# Reading a nanobody interface through its mutations

The target is the protein with UniProt accession A3DCH1.

Target sequence: NDLLYERTFDEGLCFPWHTCEDSGGKCDFAVVDVPGEPGNKAFRLTVIDKGQNKWSVQMRHRGITLEQGHTYTVRFTIWSDKSCRVYAKIGQMGEPYTEYWNNNWNPFNLTPGQKLTVEQNFTMNYPTDDTCEFTFHLGGELAAGTPYYVYLDDVSLYDP

Starting nanobody: QLQLVESGGGLVQPGGSLRLSCEASGFTFSDYSMFWYRQAPGKQRELVAFIGGSGSTTYADSVKGRFTISRDNAKNTVYLQMNSLRPEDTAIYYCAKDRSVPWGTEEYWGKGTPVTVSS

The two are predicted to dock like this:
């Protein structure tokens, strides 16, 4: 079973994916056709102002429950028209902000013209938590020279 | 200090309309995305509508086509226009925003405004 409500964007819908703008961050979003891929759409984030902090610009999916003892597969394809970094994490929306998966605290590097597909497993070793979100931080020092685009597609959080 | 004050809730017949308002203070309103959530008795709080600082919106499927989120930055106010109301829209409606904390953001909610859709 997949924990995400919206995964492919191919119907032109993105709910519940949305954005966060904080501390001077500014962004916009749309679901767009992927050039050269008939029938394929992606969530496109426009980074307008990087803001002060890494979390100042986000795209995210909330409403996630992680069950203790389960091993999940995280998968997504992400790309940009500029060299930038993205910090991806799955964790709590509120205090204490525990991060259950975060690529071992390492941002991903995006290279223009190259799609990055990520696939990793993690085991939920904490008590079951129904306050989780899957988010991508793109602000502050992570950002490239604005404005630019970041695309997300084929995003999955699978519980076999 | 940071405040979100909702108003406009009440009792309304099915098929009717209400307009919720949320007045914000204590921050630069135009810099932040705004949310409307609702919580029905016995259910989890759910996102209903979202509006970004640049005006992009998204809606839950259950309200799309019936509800419209909008904002007036000159008045520091976000609105939820609710048309064609149904009994299942009965809930406490909350205005919300993210606020910065040392390591990220957390949601800040107002006290809510109750909406009852009933004959």
């Amino acid at each position: 079973n997949d924990l995400l409500y919206e995964r492919t964007f191919d119907e032109g819908l993105c709910f519940p994916w949305h954005t966060c703008e904080d501390s001077g961050g500014k962004c916009d979003f749309a679901v767009v056709d992927v050039p050269g891929e008939p029938g394929n759409k992606a969530f496109r984030l426009t980074v307008i102002d990087k803001g002060q902090n890494k979390w100042s610009v986000q795209m995210r999916h909330r409403g996630i429950t992680l069950e203790q003892g389960h091993t999940y597969t995280v998968r997504f394809t992400i790309w940009s028209d500029k060299s930038c970094r993205v910090y991806a994490k799955i964790g709590q929306m509120g205090e204490p902000y525990t991060e259950y998966w975060n690529n071992n605290w390492n941002p991903f590097n995006l290279t223009p013209g190259q799609k990055l597909t990520v696939e990793q497993n993690f085991t939920m070793n904490y008590p079951t938590d129904d306050t989780c979100e899957f988010t991508f931080h793109l602000g502050g020092e992570l950002a490239a020279g604005t404005p630019y685009y970041v695309y997300l597609d084929d995003v999955s959080l699978y519980d076999p | 200090q940071l405040q979100l004050v909702e108003s406009g809730g009440g009792l309304v017949q099915p098929g009717g309309s209400l307009r919720l308002s949320c007045e914000a203070s204590g921050f630069t309103f135009s810099d932040y995305s705004m949310f409307w959530y609702r919580q029905a008795p016995g259910k989890q709080r759910e996102l209903v509508a979202f509006i970004g600082g640049s005006g992009s919106t998204t809606y839950a499927d259950s309200v799309k086509g019936r509800f419209t989120i909008s904002r007036d930055n000159a008045k520091n106010t976000v609105y939820l226009q609710m048309n064609s109301l149904r009994p299942e829209d009965t809930a406490i409606y909350y205005c919300a925003k993210d606020r910065s904390v040392p390591w990220g953001t957390e949601e800040y909610w107002g006290k809510g405004t109750p909406v009852t859709v009933s004959s």

All structures and outcomes here are predictions, and none has been checked by experiment.

## 1. S56W

The first design replaces Ser56, in the binder's CDR2 loop, with a bulky tryptophan. The starting nanobody cannot be placed on the target with confidence, so the serine's contacts are unknown.

The modelled interaction gets weaker. This design also lacks a reliable pose, leaving no contacts to explain why. The starting sequence remains the incumbent, the best design so far.

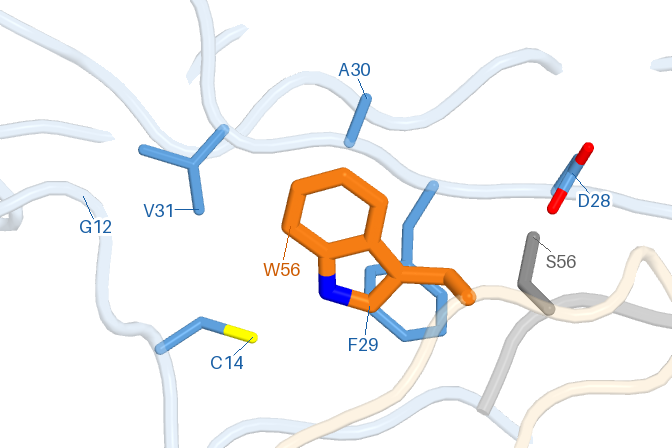
S56W near target Asp28 and Phe29, with the old side chain in gray, the new one in orange and target residues in blue. These views use one predicted model apiece and draw its polar contacts as dashes; the description keeps to bonds found in a majority of the models.

## 2. G52S

Binder Gly52, also in CDR2 and also without known contacts, becomes serine.

The modelled interaction is much stronger, and G52S is carried forward. The nanobody now has a well-defined pose in which Ser52 hydrogen-bonds to target Asp28. A hydroxyl is a good partner for a carboxylate, and replacing a flexible glycine may also steady the loop.

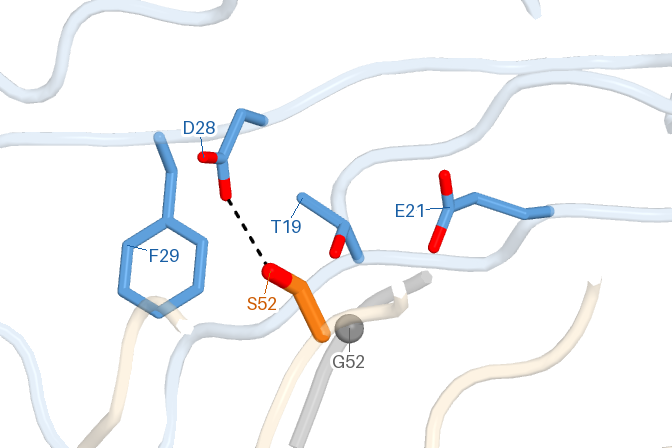
G52S with target Thr19, Glu21, Asp28 and Phe29.

## 3. F35N

In CDR1, binder Phe35 rests against His18 on a target strand. This design swaps it for the smaller, polar asparagine.

The swap greatly weakens the modelled interaction and is dropped. Asn35 only grazes target His18 and Arg60, and binder Thr58 loses its hydrogen bond to the target backbone. Binder Leu47 now packs against target His18, and binder Tyr32 against target Glu21 and Asp22, but these contacts apparently cannot replace the aromatic ring's.

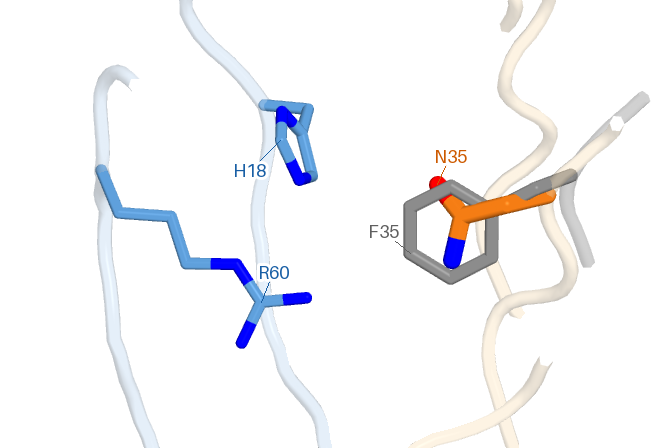
F35N beside target His18 and Arg60.

## 4. T58I

Binder Thr58, in CDR2, hydrogen-bonds to the backbone of target Phe15 and leans on target Phe29. Isoleucine keeps its branched shape but has no hydroxyl.

The result is a much weaker modelled interaction, so Thr58 stays. Ile58 touches target Phe15, Pro16 and Phe29, and binder Asp31 gains a salt bridge to target Lys26, while the binder loses packing against target Asp28 and Tyr5. Even among hydrophobic neighbours, the threonine's hydrogen bond seems to matter more than extra nonpolar surface.

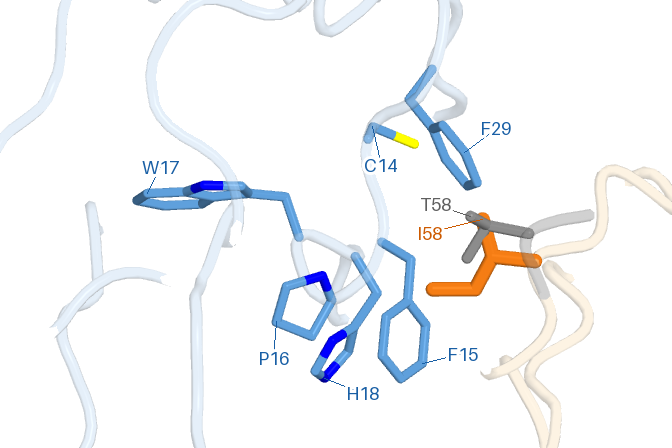
T58I with target Phe15, Pro16 and Phe29.

## 5. Y32T

Tyr32, in the binder's CDR1, only brushes target Glu21, Asp22 and Ser23. Here it shrinks to threonine.

The modelled interaction gets stronger, making G52S/Y32T the incumbent. Thr32 has no lasting contact with the target. Elsewhere, binder Thr105 gains a backbone hydrogen bond to target Tyr97, and binder Glu107 stops packing against target Arg62. The benefit is probably indirect: removing a large, little-used ring may let CDR3 settle differently.

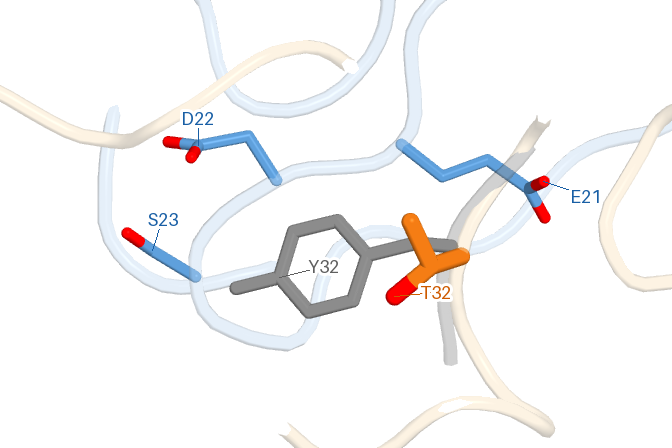
Y32T near target Glu21, Asp22 and Ser23.

## 6. S52R

Binder Ser52, the CDR2 hydrogen-bond partner of target Asp28, becomes a long, positively charged arginine.

The modelled interaction weakens sharply, and the incumbent keeps its serine. The nanobody can no longer be positioned reliably. Arginine could in principle pair with aspartate, but the results with glycine, serine and arginine together suggest a site that suits a short hydrogen-bond donor.

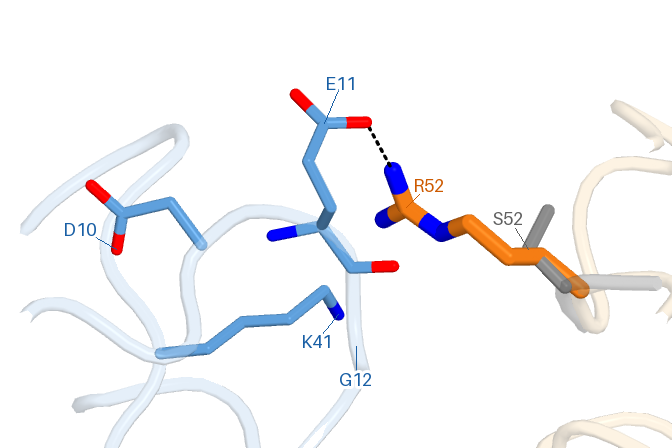
S52R with the previous binder overlaid on the new pose, showing target Asp10, Glu11, Gly12 and Lys41.

## 7. G53D

Next along CDR2, binder Gly53 hydrogen-bonds through its backbone to target Glu21. This design puts an aspartate there.

A weaker modelled interaction follows, and the mutation is set aside. Asp53 forms a salt bridge with target Lys26 but also sits close to the negative charge of target Glu21, which loses its hydrogen bond from binder Ser33. Repulsion and the lost bond probably outweigh the new ion pair.

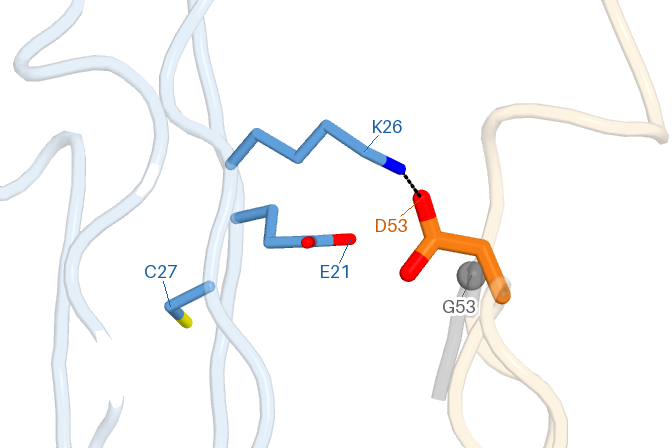
G53D with target Glu21, Lys26 and Cys27.

## 8. G53K

The same binder glycine, with its backbone bond to target Glu21, now becomes a positively charged lysine.

This makes the modelled interaction far weaker, and the incumbent stands. No trustworthy pose emerges, so contacts cannot supply a reason. Lysine may be too long for the site, or may be repelled by target Lys26.

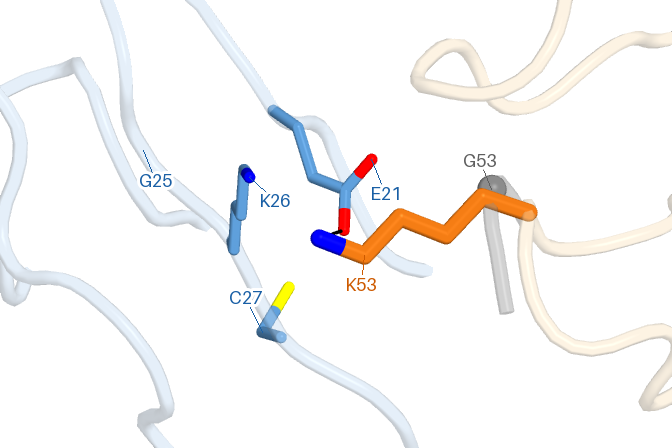
G53K with target Glu21, Gly25, Lys26 and Cys27.

## 9. G53S

Here binder Gly53, still bonded through its backbone to target Glu21, becomes a small, neutral serine.

The modelled interaction strengthens, and the incumbent becomes G52S/Y32T/G53S. Ser53 keeps the backbone hydrogen bond and also reaches target Glu21 with its hydroxyl. With both an acidic and a basic target residue nearby, an uncharged donor plausibly fits better than either charge.

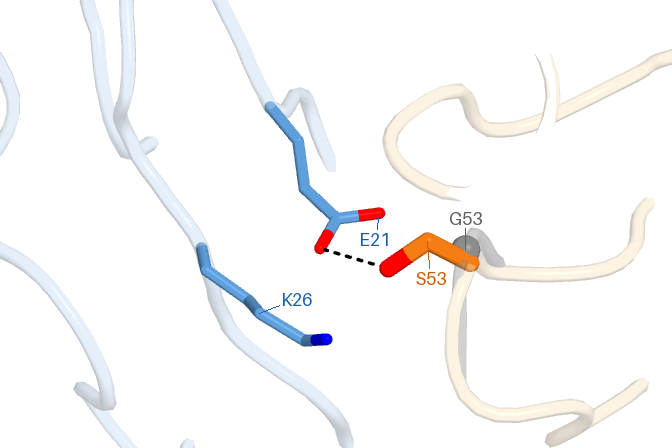
G53S beside target Glu21 and Lys26.

## 10. D98V

In CDR3, binder Asp98 lies against target Cys20 and forms a salt bridge with target Arg60. Its replacement, valine, is similar in size but nonpolar.

The modelled interaction becomes much weaker, so Asp98 is retained. The pose is now uncertain, which suggests that the salt bridge helps hold the nanobody in place.

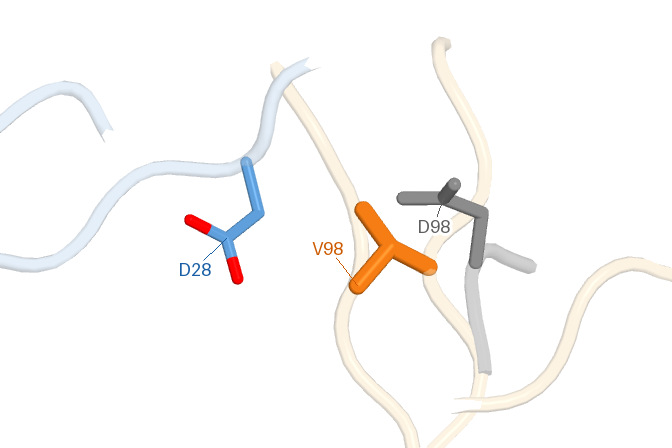
D98V with the previous binder overlaid on the new pose, showing target Asp28.

## 11. V101T

Binder Val101, in CDR3, packs against Tyr97 in a target loop. Threonine has nearly the same shape, with a hydroxyl in place of a methyl group.

The modelled interaction is essentially unchanged, and the incumbent keeps valine. Thr101 hydrogen-bonds to target Tyr97 and binder Trp103 gains packing against target Glu95, while binder Ser100 loses its hydrogen bond to target Ser23. The gains and losses appear to cancel.

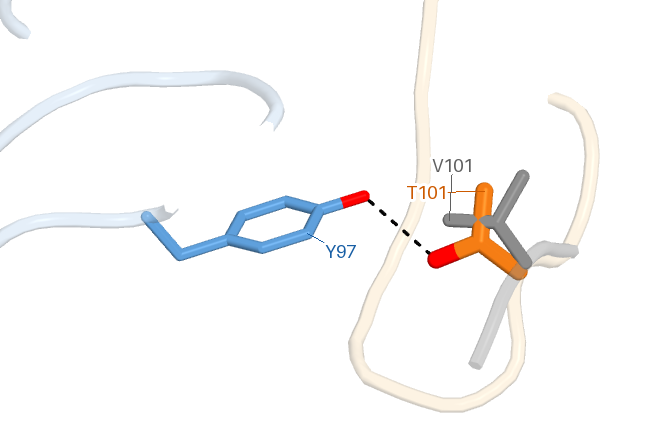
V101T beside target Tyr97.

## 12. V101N

Binder Val101, resting on target Tyr97, is changed to asparagine, which is polar and differently shaped.

This time the modelled interaction is far weaker, and valine again stays. Asn101 both packs against and hydrogen-bonds to target Tyr97, and other CDR3 residues gain contacts. However, binder Thr58, Asp61 and Lys64 lose interactions with target Phe15, Tyr5 and Leu13, respectively. Since threonine is tolerated, shape is a likelier cause than polarity: asparagine may shift the nanobody at the expense of those other contacts.

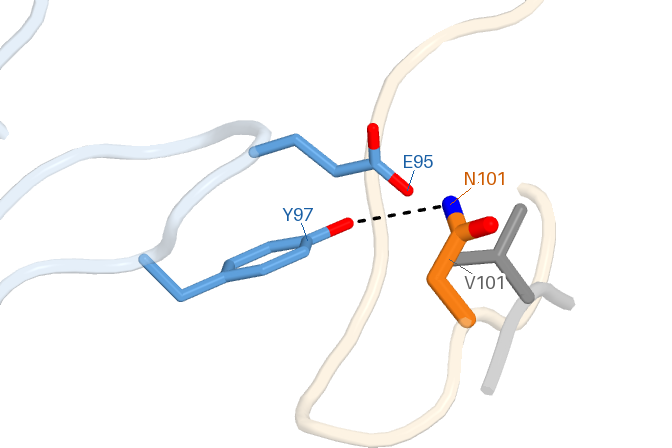
V101N with target Glu95 and Tyr97.

## 13. W103S

Despite its size, Trp103 in the binder's CDR3 makes only glancing contact with target Trp55. This design trims it to serine.

The modelled interaction holds about level, and the mutation is not adopted. Ser103 hydrogen-bonds to target Glu95 and touches target Tyr97. Binder Gln44 and Ser53 gain hydrogen bonds to target Asp130 and Lys26, respectively. Either the tryptophan contributes little, or the new contacts make up for it.

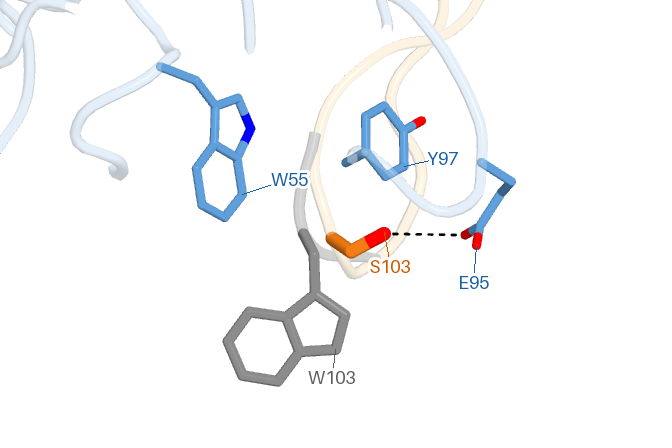
W103S with target Trp55, Glu95 and Tyr97.

## 14. S54H

Binder Ser54, in CDR2, sits against target Asp28. It is replaced by the larger histidine.

There is no clear change in the modelled interaction, so the incumbent stands. His54 packs against target Asp28 and Ile48 and hydrogen-bonds to the backbone of target Cys27, while binder Asp31 gains a salt bridge to target Lys26. Binder Ser53 loses its backbone bond to target Glu21, which may offset these additions.

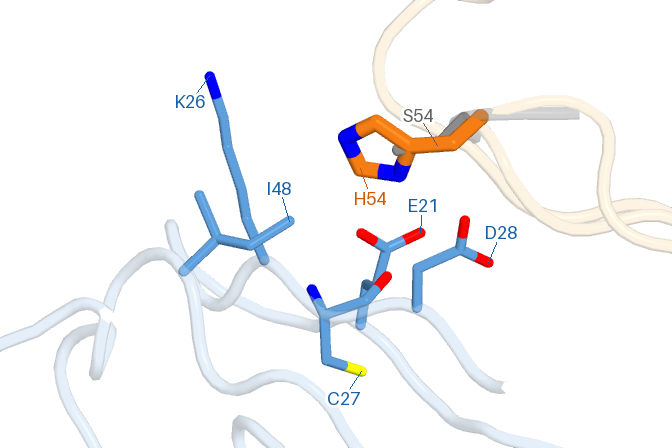
S54H with target Glu21, Lys26, Cys27, Asp28 and Ile48.

## What the predictions favor

The best design in the series is G52S/Y32T/G53S, with a confident pose and a much stronger modelled interaction than the start.

Final sequence: QLQLVESGGGLVQPGGSLRLSCEASGFTFSDTSMFWYRQAPGKQRELVAFISSSGSTTYADSVKGRFTISRDNAKNTVYLQMNSLRPEDTAIYYCAKDRSVPWGTEEYWGKGTPVTVSS

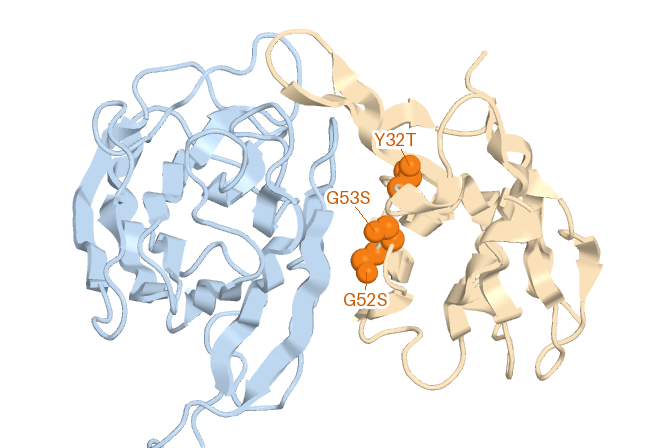
The final complex, with the target in pale blue, the binder in pale orange and the side chains changed by G52S/Y32T/G53S as orange spheres.

The predictions favor small, neutral hydrogen-bond donors facing the acidic residues on the target's strands. Binder Ser52 and Ser56 bond to target Asp28, and binder Ser33 and Ser53 to target Glu21.

Next to this polar patch, the models favor aromatic packing. Binder Phe35 and Phe50 lie against target His18, while Thr58 adds a hydroxyl for the backbone of target Phe15. Framework residues Leu47, Ala60, Asp61 and Lys64 extend the binder's surface over target Phe15, Tyr5 and Leu13, though no mutation tests them.

In CDR3, the preferred residues are an acidic Asp98 opposite target Arg60 and a compact, branched valine or threonine at 101 against target Tyr97. Binder positions 54 and 103 tolerate the substitutions tried, and position 32 does better with threonine than with tyrosine.

The predictions argue against arginine at binder position 52, either charge at 53, tryptophan at 56 and asparagine at 101. They also disfavor giving up the ring at 35, the hydroxyl at 58 or the carboxylate at 98.